# Minibinder variants against a Comamonadaceae fimbrial chaperone

An isoleucine ringed by binder side chains marks this site on the target, a fimbrial chaperone protein from Comamonadaceae. The binder has 65 residues and five strands. All structures and changes in binding described here are computed, not measured.

Target: MNPNLRTFSLAAACFALSGTGSAIAGEFSVNPIRIELGASARSGVIAIKNEDKQKLSFQIDGKEWTQDAAGQDQYADTDALIFFPKIMSVEPGATGLIRVGAKAAAVPTEKTYRLFIEEMPGATKKLESSGAQINVLIRFGAPVFIAPLKPQDSLDIESFGLTKGNVTIAAKNTGNRHQVVQGIELKGTDAGGNDVYALTLADRYLLTGSAKTYTTTIPANQCAKITQLSLEFKTDKLSVARKLSVSHVMCP

Starting binder: MKKIRIIITITIKDPDAIVERTIQLHINGIPIEVSYTLKGGDPSSREFEFTLLDENTLKAEVERI

Here is the predicted structure of the unmutated complex.
């Protein structure tokens, strides 16, 4: 019975440098990394500067950007975003321009897209080296926002609760444009007003009409001491605060 | 100064082995997908660094370690 043992080892890791002696090769830079369009600006330009010694090639595609009921980003084909070119090569040291525009500009509610810019492999890739090879391709999605004519910012905390040490926060962007979450701050205090728990949850984009649920667990020993749990939900547009009285049945 | 550094190391010695992988990450609300293809051989590494130079400029750099 038994299978041939073949060992394949793959390691990918993200951590701080300790490497030296490497050749530094800039590859490219992108500016701007997000575009806002609207009544006063019907089009925008993304500049990609090739800082490498090799020609770089890119495929560009635009997608409608939404968030589903679970708060996950979703992308769909669209003809509402006009962009050019769809394929671009940039010579070493040169800058390539991607132009983007929207068919509709005067909207009551923000329209949200991403322009995906994807590096294509080189046509003359050679694999005849005796050493192991690592080929890496980068794809990034620049947001493109079609701003509403009259911005209205609003955020609703639909629920804020604690059950058996589990915190649940449901928040909805009830405004007409996106918000950028800057921090979801929780603070627990005891009966004397002393701080006994603190945590900040992170997020980024909360698109208009989107709802997200954030969860975390308070350790039992800290939960038992809390009589008030405070929430401050901070975005780039506004801040909403809530408080919750905590009883022992809400902790494990 | 916001930076993300990624080190990809390959230790697969079989030169006929090819592995494809994708890493998803976000920098300042920008989704970045890094796809890499690894072909076996003598061990090797490659370093990527993404730097947000200002609120509107992202730089990608590649180094071999």
């Amino acid at each position: 019975m038994n299978p041939n043992l073949r060992t394949f080892s793959l390691a990918a890791a993200c951590f701080a440098l300790s490497g030296t002696g490497s050749a530094i090769a800039g590859e490219f830079s992108v500016n701007p990394i997000r575009i806002e369009l609207g009544a006063s600006a019907r089009s925008g330009v993304i500049a990609i500067k090739n800082e490498d010694k090799q020609k770089l090639s890119f495929q560009i595609d635009g997608k409608e950007w939404t968030q589903d009921a679970a708060g996950q980003d979703q992308y769909a084909d669209t003809d509402a975003l006009i962009f050019f070119p769809k394929i671009m090569s940039v010579e070493p040291g040169a800058t390539g321009l991607i132009r983007v525009g929207a068919k509709a500009a005067a909207v009551p509610t923000e329209k949200t897209y991403r322009l995906f810019i994807e590096e294509m492999p080189g046509a003359t890739k050679k694999l005849e080296s005796s050493g192991a090879q690592i080929n890496v391709l980068i794809r990034f999605g620049a947001p493109v926002f079609i701003a509403p004519l009259k911005p209205q910012d609003s955020l609703d905390i639909e629920s804020f609760g604690l059950t058996k040490g589990n915190v649940t926060i449901a928040a909805k962007n009830t405004g007409n444009r996106h918000q950028v979450v800057q921090g979801i701050e929780l603070k627990g205090t005891d009966a004397g007003g002393n701080d006994v728990y603190a945590l900040t949850l992170a997020d980024r984009y909360l698109l208009t009409g989107s709802a997200k649920t954030y969860t975390t667990t308070i350790p039992a020993n800290q939960c038992a001491k809390i009589t008030q749990l405070s929430l401050e939900f901070k975005t780039d547009k506004l801040s909403v605060a809530r408080k919750l009285s905590v009883s022992h049945v809400m902790c494990p | 100064m916001k930076k993300i550094r990624i080190i990809i190391t390959i230790t697969i010695k079989d030169p006929d082995a090819i592995v494809e992988r994708t890493i998803q990450l976000h920098i300042n609300g920008i989704p970045i997908e890094v796809s890499y293809t690894l072909k076996g051989g003598d061990p090797s590494s490659r370093e990527f660094e993404f730097t947000l130079l200002d609120e509107n400029t992202l730089k990608a750099e590649v180094e071999r370690i």

That isoleucine is target I134. Binder strand 3 pairs with the target's backbone from Q133 to G141, while strand 5 runs along target A25 to N31. Residues belong to the binder unless marked as the target's. Each variant is made from, and compared with, the incumbent, the best design so far.

Variant 1. Can I10W/L38V/N56M be regarded as beneficial for engagement of the target? Result: No, it is predicted to be detrimental, and the start remains the incumbent. Beforehand, I10 on strand 1 and L38 on strand 3 both rest against target I134, and loop residue N56 meets target P32 and I33. The variant cannot be placed reliably, so its contacts offer no explanation.

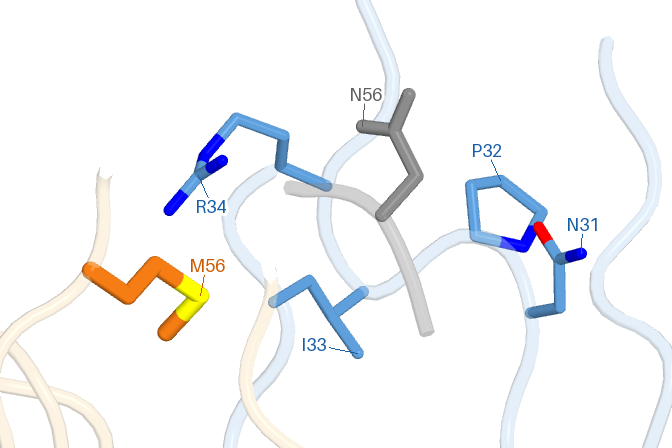
N56M, overlaid on the starting pose near target P32 and I33, with the old side chain gray, the new one orange and target residues blue. These views use one predicted model apiece and draw its polar contacts as dashes; a bond that most other predictions lack is treated as absent in the text.

Variant 2. Would I10N/I30L/R64E hurt how this binder sticks to the target? Result: No, it is predicted to help greatly, and becomes the incumbent. N10 still touches target A132 and I134 and adds a hydrogen bond to the backbone of target Q133. L30 on strand 3 keeps target I33 but leaves target P143, and E64 has no lasting contact. An amide can satisfy exposed backbone as isoleucine cannot, a plausible benefit, though no mutation is isolated.

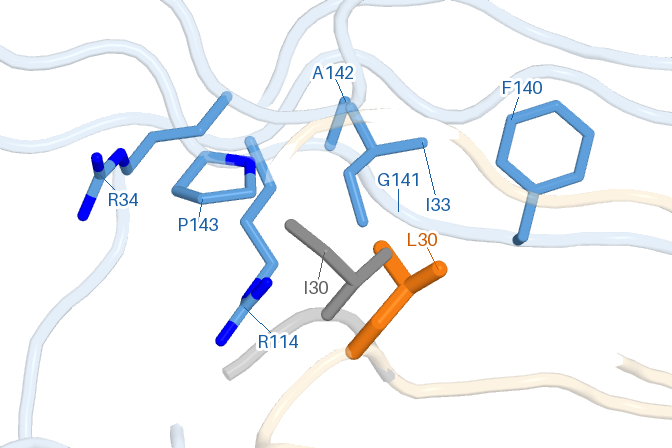
I30L among target I33, F140 and P143.

Variant 3. Does N10W/N28R/D42S make this a weaker binder? Result: Yes, it is modelled as weaker and is dropped. W10 lies against target Q133 without the hydrogen bond. In the loops, R28 keeps only a backbone bond to target R204, and S42 loses the backbone pairing with target A132. Added bulk apparently fails to repay the lost polar contacts.

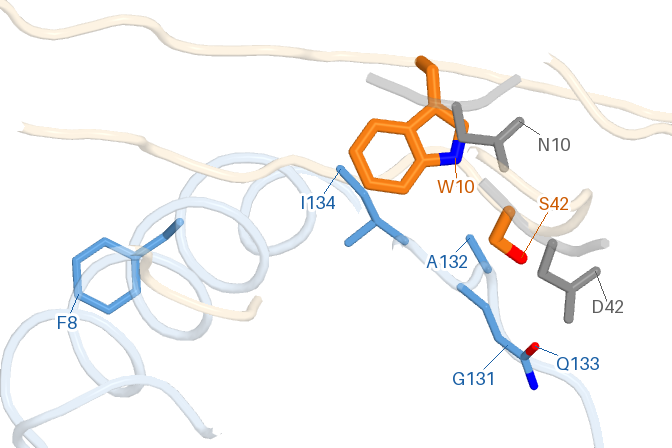
N10W and D42S beside target A132, Q133 and I134.

Variant 4. What is the expected affinity change for G41L/S44M/A60N? Result: A large decrease, so the incumbent stays. M44 on strand 4 trades a hydrogen bond to target A132 for wider packing, while N10 and D42 lose their bonds to the target backbone, perhaps through crowding. Loop residue L41 only grazes the target. N60 on strand 5 puts a polar group against target F28, another possible cost.

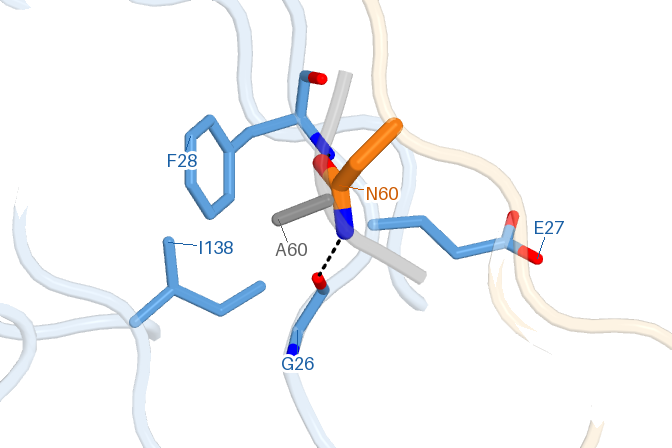
A60N beside target G26, E27 and F28.

Variant 5. Can P31V/K39E/F50V be considered beneficial for binding? Result: No, it is predicted to be highly detrimental and is discarded. In the incumbent, P31 and K39 hold opposite ends of strand 3 to target G141 and Q133, and F50 on strand 4 covers target I138. Shrinking F50 could remove useful packing, but no dependable structure emerges to show the cause.

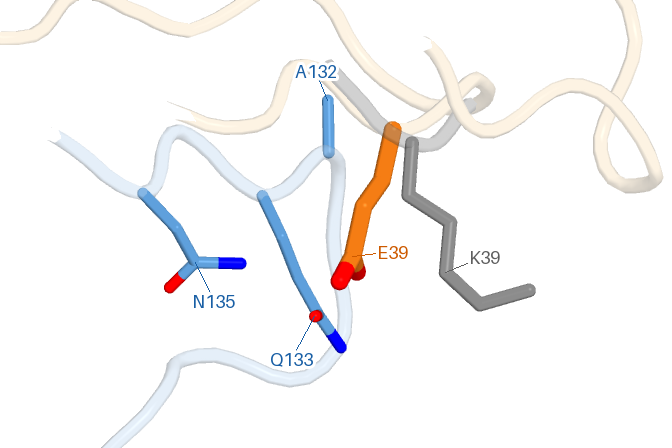
K39E, overlaid on the incumbent's pose near target A132, Q133 and N135.

Variant 6. Would G41L/S44T/E63Q hurt the binder's hold? Result: Yes, it is predicted to hurt and is not kept. T44 retains a hydroxyl yet loses the hydrogen bond to target A132, while L41 and Q63 make little or no contact. The binder shifts, and N10 parts from target A132, Q133 and I134. As in variant 4, larger residues at 41 and 44 may unsettle this corner.

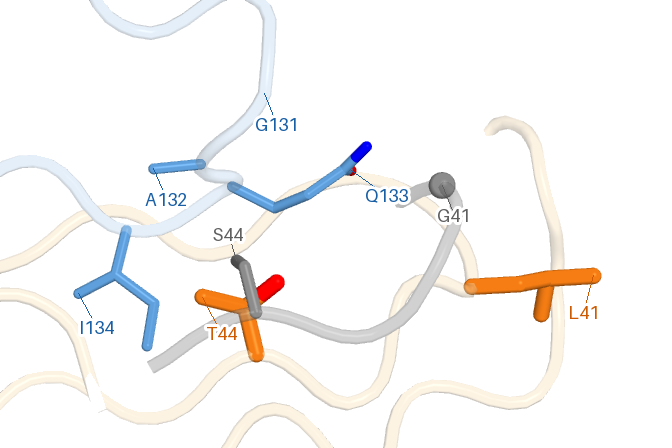
S44T and G41L near target G131 to I134.

Variant 7. Might I4V/P31I/L58V make this a weaker binder? Result: Not weaker but stronger, by prediction, and it becomes the incumbent. I31 preserves proline's contacts with target R114 and G141, V58 on strand 5 reaches target I33, and V4 is off the interface. The pose shifts, bringing L30 against target F140 and A142. Isoleucine generally suits a strand better than proline, but so does the valine of variant 5, so the accompanying mutations probably matter too.

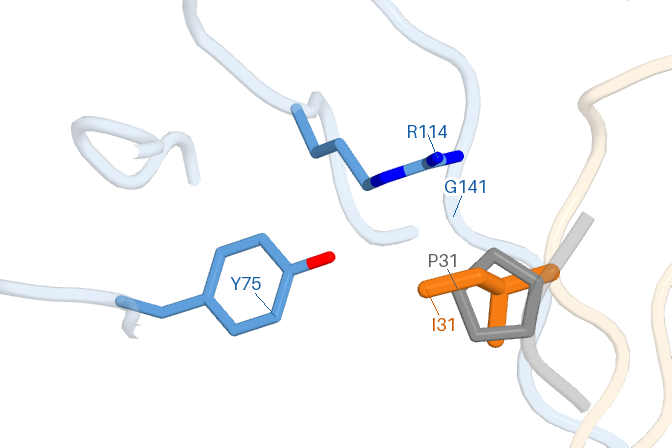
P31I beside target Y75, R114 and G141.

Variant 8. What affinity change is expected for N28H/L30F/E64D? Result: A decrease, leaving the incumbent in place. F30 adds contacts with target V30 and G141, but H28 gives up the hydrogen bonds to target R34 and R204, and N56 loses one to target R34. D64 stays clear of the target. The polar losses may outweigh the aromatic packing.

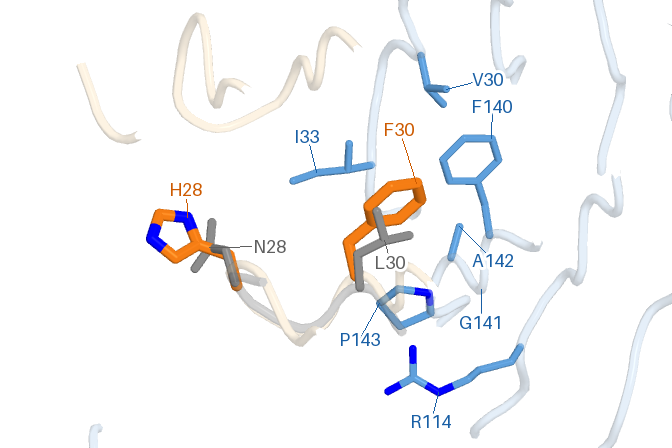
L30F and N28H with target V30, I33 and F140.

Variant 9. Can G41H/D42L/E61F be regarded as beneficial? Result: No, it is computed to be inconsequential and is not adopted. F61 on strand 5 settles against target A25 and E27, while positions 42 and 44 lose their hydrogen bonds to target A132. Either gain and loss cancel, or neither matters much.

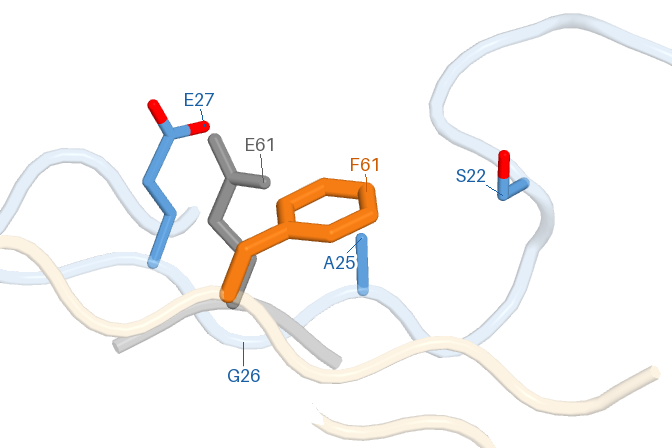
E61F near target A25, G26 and E27.

Variant 10. Would E33L/Y36Q/E64Q hurt how the binder sticks? Result: No, no real effect is predicted, and the incumbent stands. On strand 3, L33 replaces the salt bridge to target R139 with packing and keeps the backbone pairing, while Q36 only brushes target V136. Q64 makes no stable contact. The salt bridge seems replaceable, though new packing elsewhere, including F50 on target F140, may compensate.

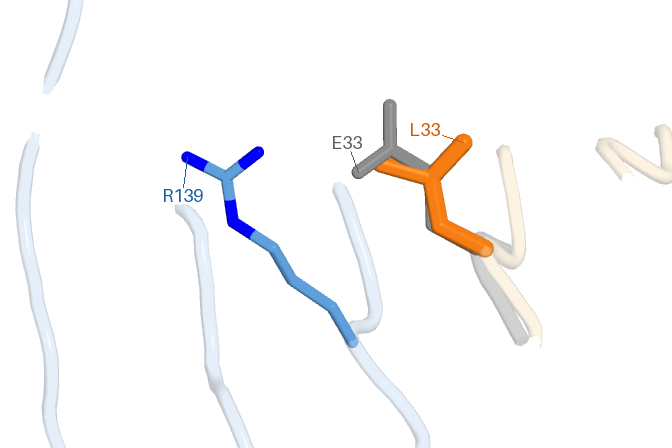
E33L beside target R139.

Variant 11. Does I7M/G29V/E61W weaken the binder? Result: Yes, predicted binding is weaker, and it is set aside. Loop residue V29 gains contacts with target I33, R34, P143 and Y205, and W61 with target I24. However, M7 on strand 1 leaves target F15, and N28 and N56 lose hydrogen bonds to target R34. A branched residue in place of glycine may distort the loop.

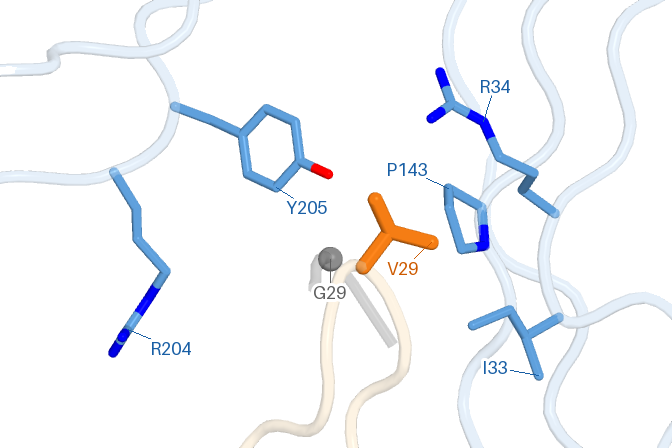
G29V among target I33, R34, P143 and Y205.

Variant 12. What is the expected affinity change for R5L/I6R/L30F? Result: A decrease, so nothing carries forward. On strand 1, L5 and R6 have little to do with the target. F30 again broadens its packing, but the binder moves and N10 loses its hold on target A132 to I134. Both F30 variants fare worse, which casts suspicion on the ring without isolating it.

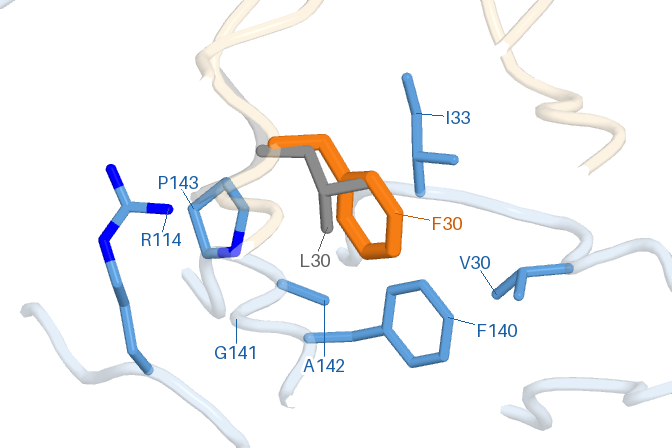
L30F among target V30, I33, F140 and A142.

Variant 13. Can D42K/F48V/V58L be regarded as beneficial for engagement? Result: Yes, a large benefit is predicted, and it becomes the incumbent. K42 keeps the backbone bond to target A132 and adds contact with target G131. The smaller V48 on strand 4 still touches target V136, and the restored L58 meets target F140 instead of target I33. F50 also reaches target F140, and I31 reaches target Y75. A closer hydrophobic fit may explain the gain, which belongs to the set as a whole.

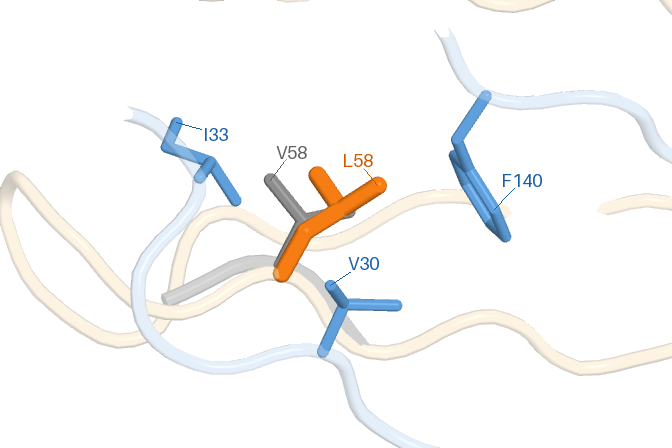
V58L beside target V30, I33 and F140.

Variant 14. Would L38N/G41A/K42R hurt binding? Result: Yes, it is predicted to hurt, and the incumbent remains. N38 largely gives up leucine's packing against target I134, and A41 sits clear of the target. R42 and S44 lack the earlier hydrogen bonds to target A132. Variant 9 loses those bonds without net harm, so uncovering the hydrophobic isoleucine may be the greater cost.

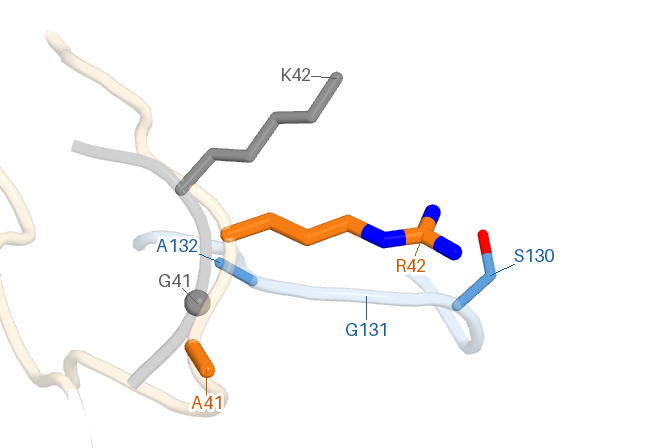
K42R and G41A near target S130, G131 and A132.

Variant 15. Does N10Y/Y36L/G41Y make for a weaker binder? Result: Yes, it is modelled as weaker and is not retained. Y10 still bonds to the backbone of target Q133, and L36 rests on target V136. Yet Y41 finds no steady partner, and K42 and S44 lose their bonds to target A132. The two new rings may fit this corner poorly, though the contacts do not settle the cause.

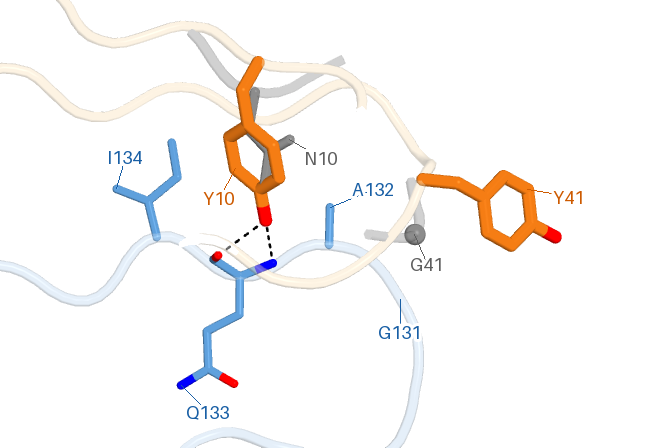
N10Y and G41Y near target G131 to I134.

The best design overall is variant 13, predicted to bind far better than the start. It carries I4V/I10N/I30L/P31I/D42K/F48V/R64E.

Final binder: MKKVRIIITNTIKDPDAIVERTIQLHINGLIIEVSYTLKGGKPSSREVEFTLLDENTLKAEVEEI

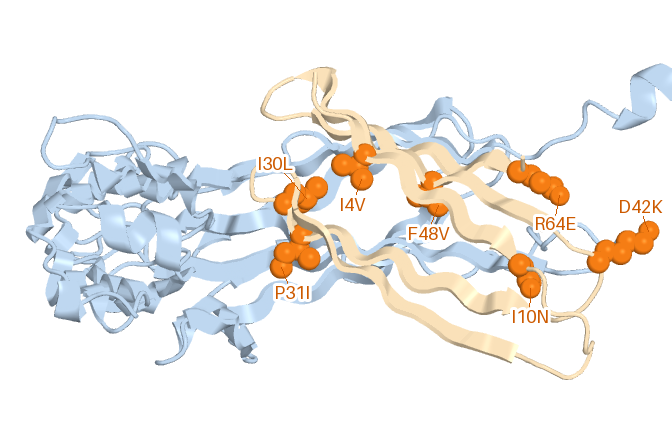
The whole final complex, with the target pale blue, the binder pale orange and side chains that differ from the start as orange spheres.

What does this target want from a binder? The predictions favor backbone pairing along two strands: positions 31, 33, 35, 37 and 39 against target G141 to Q133, and positions 58, 60 and 62 against target V30 to G26. Hydrophobic side chains fill in around this frame. I8 and L38 cover target I134, V48 and V62 meet target V136, and L30, I32, F50 and L58 surround target F140, with I31 against target Y75.

Near target A132 and Q133, the predictions favor small hydrogen-bonding residues, asparagine at 10 and serine at 44, alongside glycine at 41 and lysine at 42. Positions 33 and 64 appear more tolerant. They disfavor variants with aromatic rings at 10 or 30, larger residues at 29, 44 or 60, replacements for N28, or smaller residues at 38 or 50. Because these mutations all come in groups, each preference is an inference, but extra packing repeatedly fails to improve predicted binding when hydrogen bonds are lost along with it.